This is a worked example of improving a small designed protein, one mutation at a time. The target was the antitoxin ParD from Pseudomonadota, possibly a single domain of it. ParD is the antitoxin half of a toxin-antitoxin pair.

The target sequence: MISADLGKQLEGYVQQLVDAGRYGSKSEVLREGVRLIQDRETRLLALDAAIARGLADADAGRTEPAEEVFERLAKKYGA

The binder was a minibinder of 94 residues built from four helices.

The starting binder sequence: SRRAILEALRRLRDEVEDPDSPAFYAFLNALRNAREDGSKGFLVRGLRAMRRAFRETLRRTGDPEAAREAAAAEASRMAERLIEFYERLVEEER

Structure prediction before any mutation:
């Protein structure tokens, strides 16, 4: 169980969405809102994780000569 | 060729500032996979600077989009340094 104080403006907006038939309940609105936050946090963690993996690969020597990598970048992106 | 690399870096430099752009992720992927001889470690230092900018901005603001933009700004700086590097290499070949 979760208890939350949304404040007057957000509570009113949630009620408006339910009254308009856009959602079946206030719980549905909040569930979708939390899902959107999850998606945003996942993108956030993906960027940090990608950078961290790159640093770990460099430390382990799991890398390629830079010129070869940038040649591929030029071929893919510059075309 | 080094000239092709230089031209590609020049094209993506401004687009890399947008962390939602394909250019940003293509450049990030290149930085993650590349090692260099010579000025050893500047690619790694660039990745570290991106991570610091991301994490410091997130801690300071609590805003994931601002943090992603800060990381992209560092990526743009890295692209500028690579442009300068390849400009020198192209010049030395002539």
């Amino acid at each position: 169980m979760i208890s939350a104080d949304l404040g007057k403006q957000l509570e009113g907006y949630v009620q408006q969405l339910v009254d308009a038939g856009r959602y079946g309940s206030k719980s549905e609105v909040l569930r979708e809102g939390v899902r959107l936050i999850q998606d945003r946090e996942t993108r956030l963690l993906a960027l940090d994780a990608a950078i961290a993996r790159g640093l770990a690969d460099a430390d382990a020597g799991r890398t390629e000569p830079a010129e070869e990598v940038f040649e591929r970048l030029a071929k893919k992106y510059g075309a | 060729s080094r000239r092709a690399i230089l031209e590609a870096l020049r094209r993506l430099r401004d687009e890399v500032e947008d962390p939602d752009s394909p250019a940003f992720y293509a450049f990030l992927n290149a930085l993650r996979n590349a090692r260099e001889d010579g000025s050893k470690g500047f690619l790694v230092r660039g990745l570290r600077a991106m991570r610091r900018a991301f994490r410091e901005t997130l801690r300071r603001t609590g805003d994931p989009e601002a943090a992603r933009e800060a990381a992209a700004a560092e990526a743009s700086r890295m692209a500028e340094r690579l442009i300068e590097f390849y400009e020198r290499l192209v010049e030395e070949e002539r």

Every structure and every outcome below was computed; nothing was measured in the laboratory.

The starting design lay across a mostly helical face of the target. Binder helix 1 ran along the target's later helices: I5 packed against F70 and E71, A8 against A74, and L12 against L73 and Y77, while R2 formed a salt bridge with E67. Helix 2 placed A30 on F70, and its end, with the loop after it, met the target loop T63-E64-P65. Helix 3 covered a greasy patch around L44, L47, I51 and L55, and its R51 and R55 both paired with the target's D48. Helix 4 added P64 against R40 and L44, and E65 in a salt bridge with R43. Each mutation below was made on the best design so far, and was kept only if the prediction improved.

The first mutation was N33->K, near the end of binder helix 2. The calculation rated it level with the starting design, so N33 stayed. N33 had packed on the target's V69 and shared a backbone-to-backbone hydrogen bond with E64; K33 kept both. That bond does not depend on side-chain identity, which probably explains the tolerance.

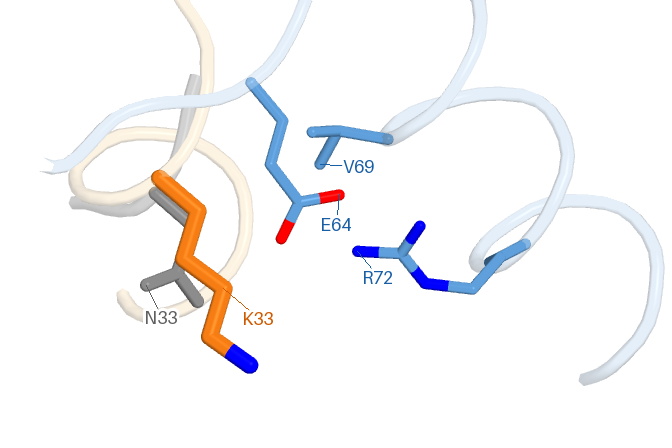
Close-up of N33->K with the old side chain in gray, the new one in orange and target residues E64, V69 and R72 in blue. Throughout, dashed lines are the polar contacts of just the one model drawn; a bond that most other predictions lack is treated as absent in the text.

Next came N33->H at the same position. Again the modelled interaction was essentially unchanged, and N33 was retained. H33 kept the backbone bond to the target's E64 but lost the packing on V69, and binder R35 no longer packed on P65. The surviving backbone bond may have been enough to hold this edge in place.

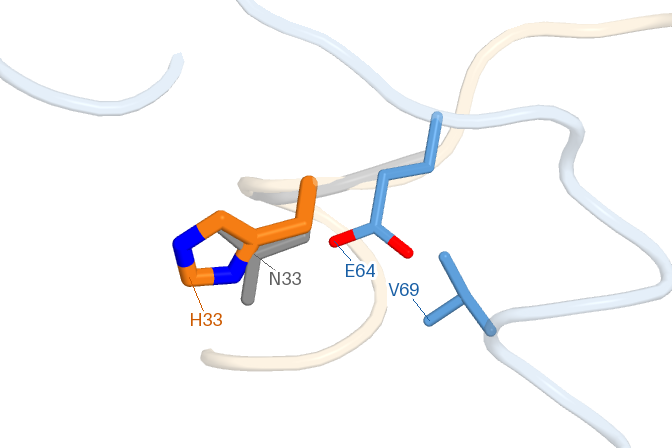
Close-up of N33->H, with target residues E64 and V69.

The next design carried F27->S, also in helix 2. The calculation disfavored it: the modelled interaction got weaker, and F27 was kept. F27 had only grazed the target's L73, while S27 could not be placed with confidence. Swapping a large, greasy ring for a small polar group plausibly hurt, though so slight a contact does not fully explain the loss.

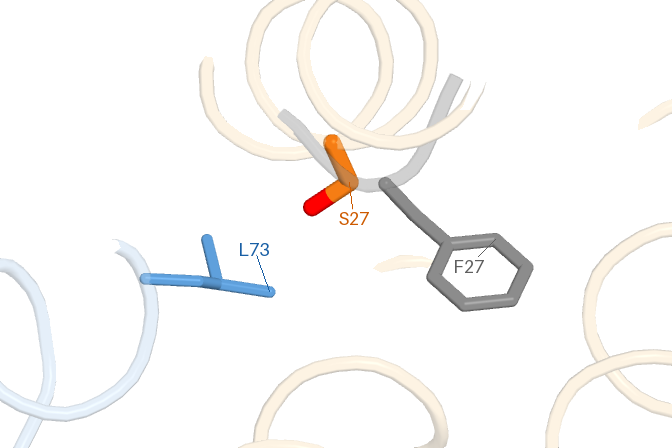
Close-up of F27->S, with target residue L73.

R11->Q changed a long charged residue on helix 1 into a shorter, neutral one. The prediction barely moved, so R11 remained. The R11 side chain had made a hydrogen bond to the backbone of the target's G78; Q11 merely brushed Y77 and G78. This bond at the rim of the interface apparently contributed little to the modelled binding.

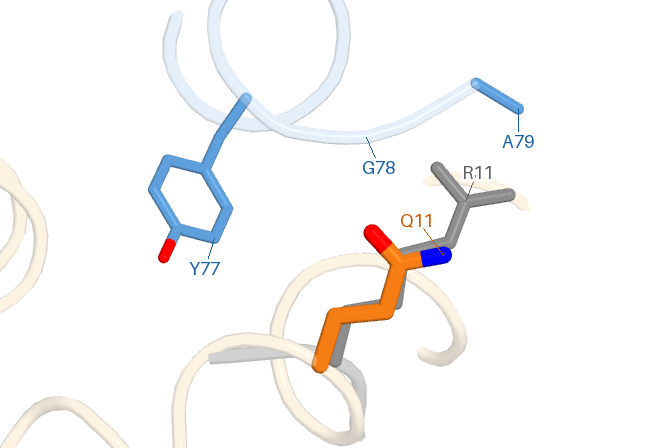
Close-up of R11->Q, with target residues Y77, G78 and A79.

A34->N put a polar side chain in the loop after helix 2. It came out level with the best design so far and was not adopted. A34 had packed on the target's A66 and V69, whereas N34 only skimmed T63 and E64. Elsewhere, R51 lost its salt bridge with D48 and R35 its backbone bond with A66, while binder D20 gained a salt bridge with R43. These gains and losses may have offset one another.

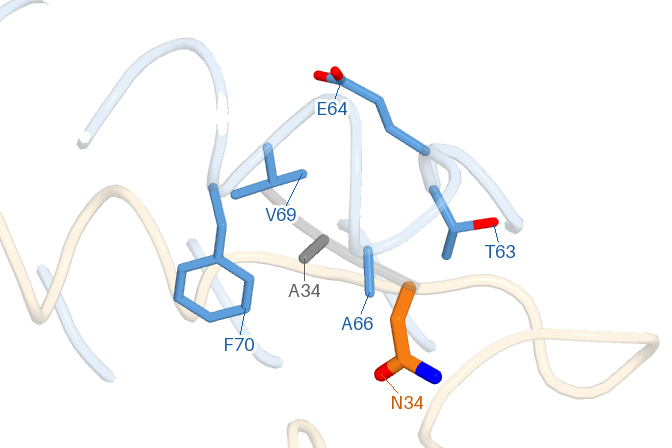
Close-up of A34->N, with target residues T63, E64, A66, V69 and F70.

At the start of helix 1, R2->H was tried. The modelled interaction held steady, and R2 stayed in place. R2 had packed on the target's E67 and formed a salt bridge with it; H2 kept a hydrogen bond to the same residue. Binder E65 also lost its salt bridge with R43. A remaining polar link to E67 may have softened the change.

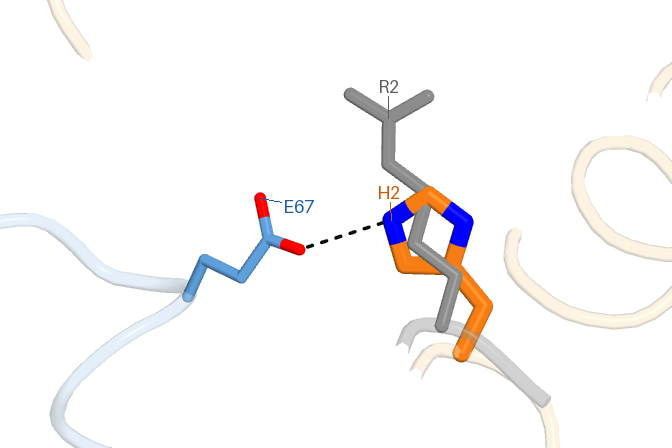
Close-up of R2->H, with target residue E67.

L43->I exchanged one greasy side chain for another of the same size on helix 3. The calculation saw no real difference, and L43 was kept. L43 had lightly touched the target's A66 and F70; I43 packed on F70 more firmly, while R35 lost its packing on T63. So similar a swap would be expected to change little.

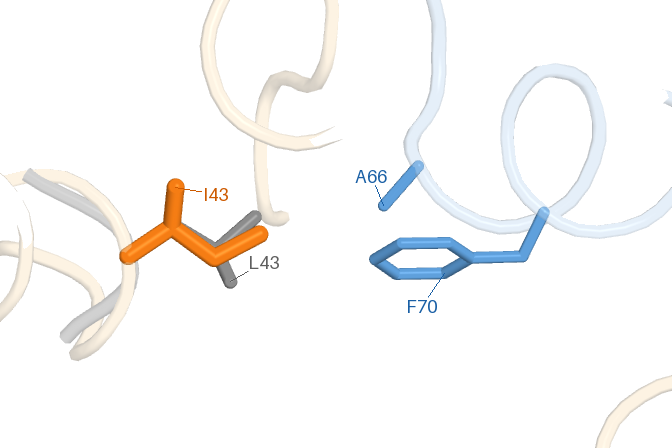
Close-up of L43->I, with target residues A66 and F70.

The following design had A30->S, in the middle of helix 2. It was predicted to bind about as well as before, so A30 stayed. Both A30 and S30 packed on the target's F70, with no other contact altered. Serine is only slightly larger than alanine, so it probably fitted the same space.

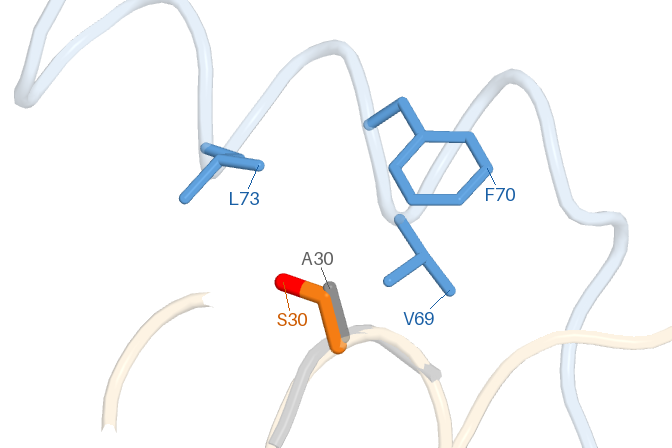
Close-up of A30->S, with target residues V69, F70 and L73.

On helix 3, R55->K kept the positive charge but changed the group that carries it. The prediction was level, and R55 was retained. R55 had formed a salt bridge with the target's D48, while K55 came only loosely near it. A positive charge close to an acidic residue may still have helped, even without a firm salt bridge.

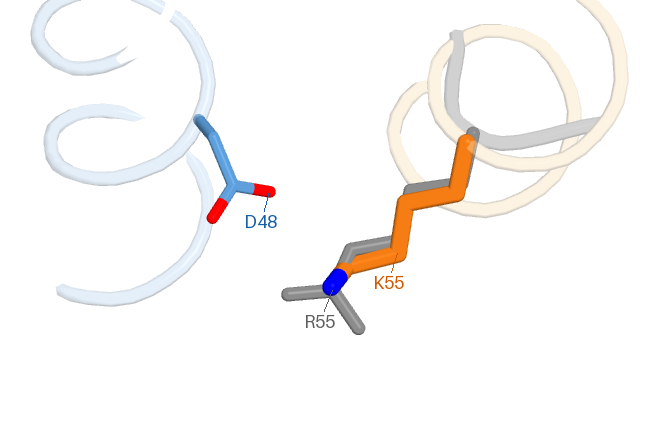
Close-up of R55->K, with target residue D48.

E15->M replaced an acidic residue on helix 1 with a greasy one. The modelled interaction was neither stronger nor weaker to any clear degree, and E15 stayed. E15 had just touched the target's Y77; M15 packed on it. Salt bridges from D20 to R43 and from D63 to R40 appeared, but R35 lost its packing on E64 and P65. The losses at the loop may have cancelled the gains.

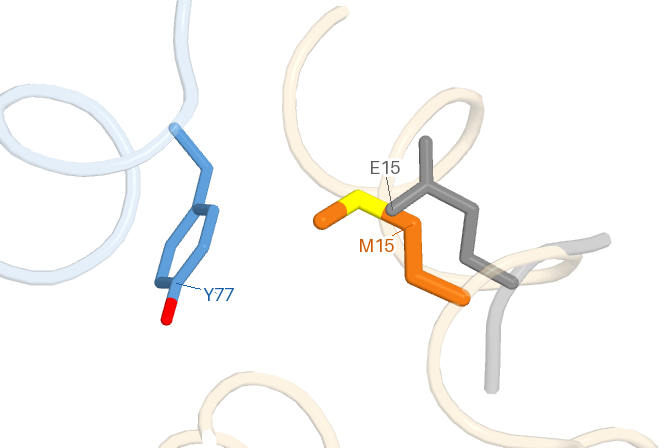
Close-up of E15->M, with target residue Y77.

Position 33 was revisited with N33->M. The result was another tie, and N33 remained. M33 kept both the backbone bond to the target's E64 and the packing on V69. R32 now packed on R53, while R35 lost its packing on E64. A longer, greasy side chain was tolerated here just as the charged one had been, which again points to the backbone bond as the common element.

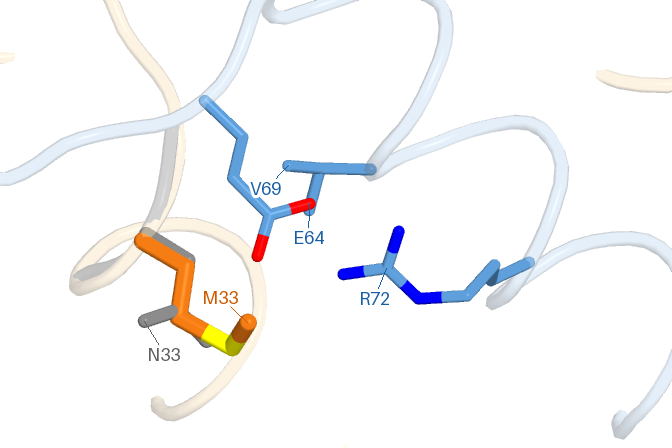
Close-up of N33->M, with target residues E64, V69 and R72.

Y25->Q was made on helix 2, at a residue with no steady contact to the target. The calculation favored it: the modelled interaction got stronger, and Q25 was carried forward into the best design so far. Q25 did not contact the target either, and the one recorded change was a loss, N33 no longer packing on V69. The contacts therefore do not explain this gain.

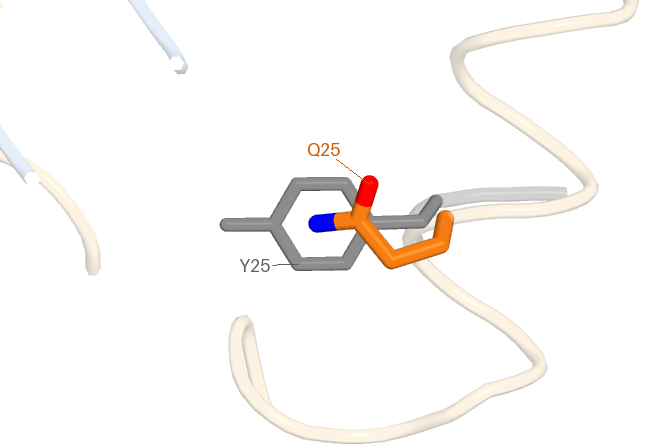
Close-up of Y25->Q, with no target residue close enough to be drawn.

With Q25 in place, A26->S was tested one position along. The modelled interaction stayed about where it was, and A26 was kept. Both the old and the new residue packed on the target's Y77. As at position 30, the small increase in size and polarity seems to have been easily absorbed.

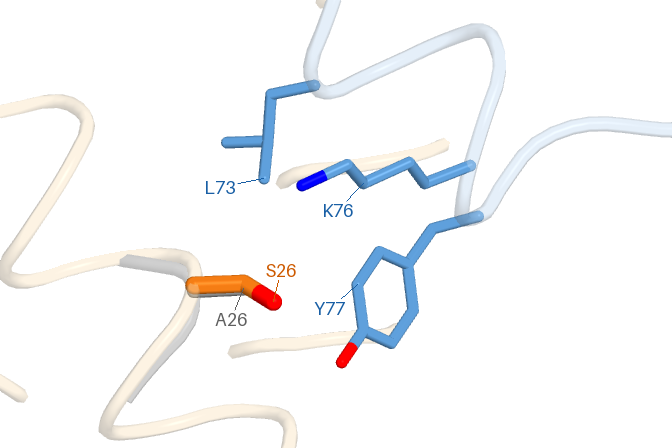
Close-up of A26->S, with target residues L73, K76 and Y77.

N33->S then tried a small polar residue at the end of helix 2. It too tied with the best design so far, leaving N33 unchanged. S33 held the backbone bond to the target's E64 and packed on V69, a contact N33 had lost when Q25 came in. P64 stopped packing on R40. With the backbone bond intact, the side chain again appeared to matter little.

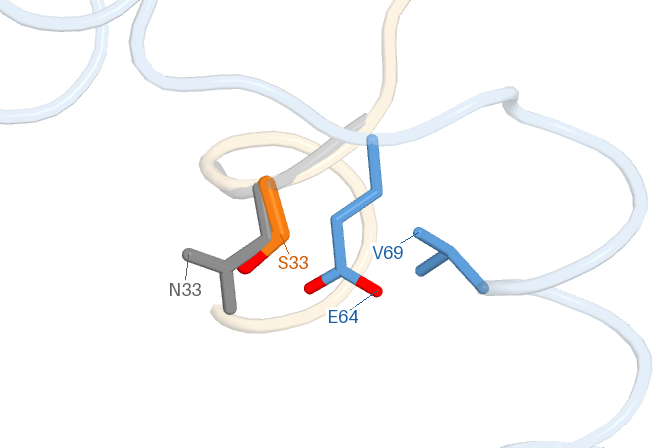
Close-up of N33->S, with target residues E64 and V69.

R55->S returned to the helix 3 position facing D48. This time the modelled interaction weakened, and R55 was kept. R55 had formed a salt bridge with the target's D48; S55 is short and uncharged, and made no steady contact. Set beside the level result for K55, this suggests that the positive charge was the useful feature.

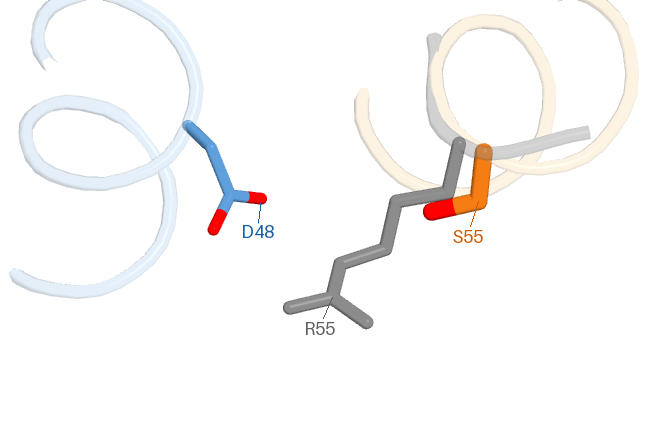
Close-up of R55->S, with target residue D48.

Also on helix 3, R51->T was examined. The calculation disfavored it strongly, with a much weaker predicted interaction, so R51 stayed. R51 had paired with the target's D48 and packed on I51 and A52. T51 could not be placed with confidence. Threonine has neither the charge nor the length of arginine, so losing both roles at once is a likely reason.

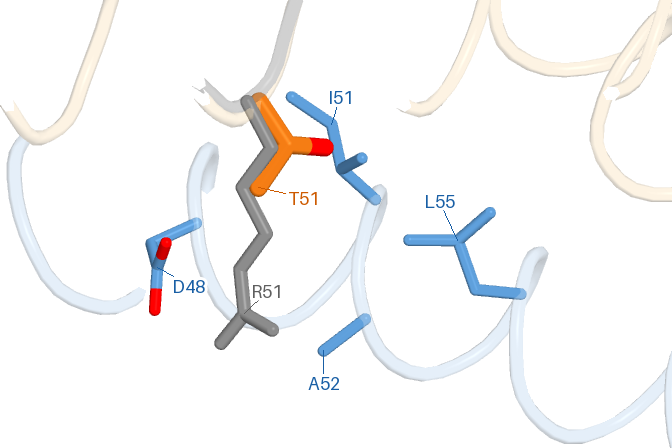
Close-up of R51->T, the variant laid onto the earlier design's pose, with target residues D48, I51, A52 and L55.

A30->I enlarged the greasy side chain in the middle of helix 2. The modelled interaction became weaker, and A30 was retained. I30 actually touched more of the target, packing on V69 and L73 as well as F70, but the backbone hydrogen bond from P22 to Y77 was lost. Since S30 had been tolerated, the extra bulk is the likelier problem: it may have pushed the helix slightly out of place.

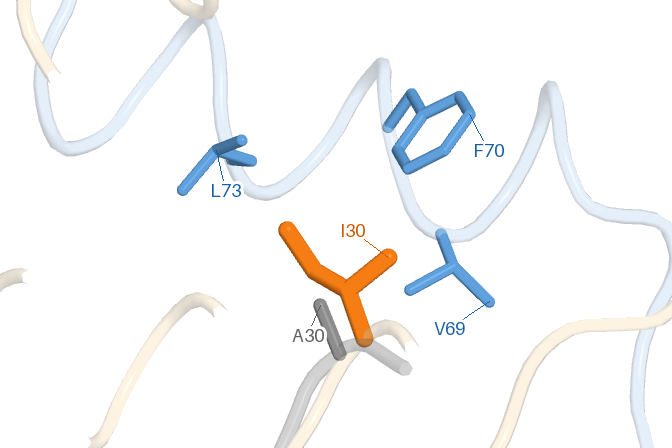
Close-up of A30->I, with target residues V69, F70 and L73.

F54->L swapped an aromatic ring on helix 3 for a smaller greasy side chain. The calculation favored it by a wide margin, and L54 joined Q25 in the best design so far. F54 had packed on the target's L44, L47 and D48; L54 kept L44 and D48 but gave up L47. D63 gained a salt bridge with R40, and R68 now packed on L44. The smaller side chain may have let neighboring parts settle better, but the same D63 salt bridge had appeared with M15 without any gain, so the contacts only partly account for the size of the improvement.

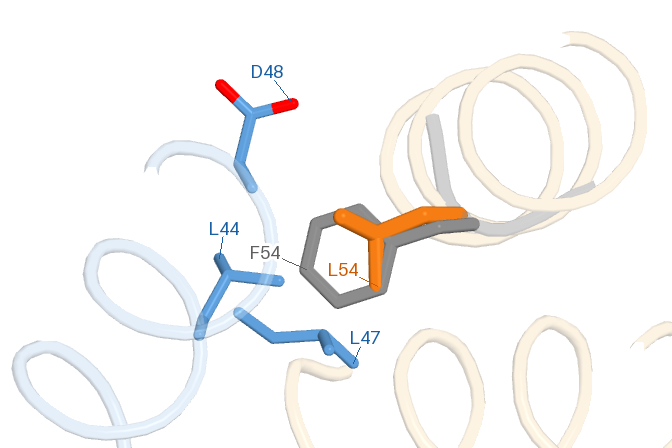
Close-up of F54->L, with target residues L44, L47 and D48.

R11->T brought a short, uncharged residue to helix 1. The prediction was unchanged within its uncertainty, and R11 stayed. In this background R11 only brushed the target's Y77 and G78, and T11 still touched Y77 lightly. R35 lost a hydrogen bond to the backbone of T63, and R32 came near the like-charged R53. With so little contact to lose, a tie at position 11 is unsurprising.

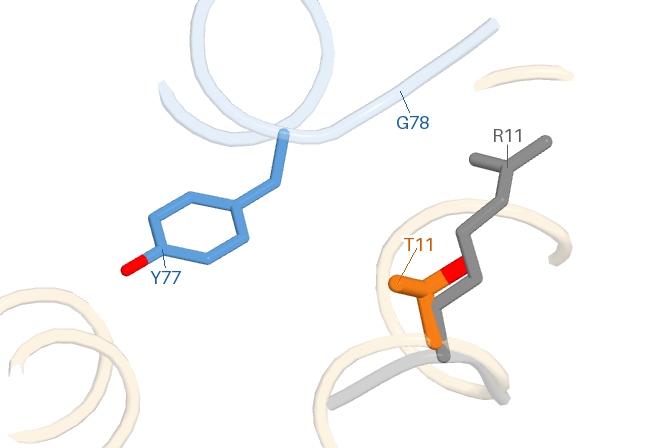
Close-up of R11->T, with target residues Y77 and G78.

The overall best design therefore carried two mutations, Y25->Q and F54->L, and was predicted to bind far better than the starting one.

The final binder sequence: SRRAILEALRRLRDEVEDPDSPAFQAFLNALRNAREDGSKGFLVRGLRAMRRALRETLRRTGDPEAAREAAAAEASRMAERLIEFYERLVEEER

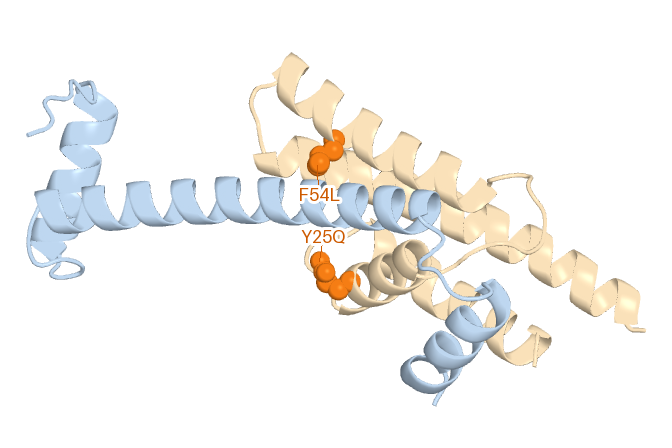
The whole final complex, with the target in pale blue, the binder in pale orange and the side chains that differ from the start as orange spheres.

What did this target want from a binder? Around D48, the predictions favored positive charge. R51 was the most sensitive position tested, and a short neutral residue there was strongly disfavored. At position 55 lysine matched arginine, while serine did not. Beside D48, the patch around L44 called for a greasy side chain of moderate size: L54 was strongly preferred to F54, though the contacts leave part of that preference unexplained.

Against F70, position 30 suited a small residue. Alanine and serine were equal, but isoleucine weakened the modelled interaction despite touching more of the target, so more contact was not always better. F27 was also best kept, although its faint touch on L73 does not show why.

At the loop, a backbone bond to E64 persisted with every residue tried at position 33, making it a good place to vary the side chain. The predictions were similarly indifferent to the changes tried at positions 2, 11, 15, 26, 34 and 43. Q25 was favored without touching the target, a reminder that residues outside the contact surface can matter.

Other contacts, such as I5 and L82 on F70, L58 on L44 and E65 with R43, held in the final model but were never mutated, so their importance is untested. For a new binder to this face, the predictions favor keeping arginine at 51 and a positive charge at 55, leucine at 54 and a small residue at 30, and avoiding short neutral replacements opposite D48 or added bulk over F70.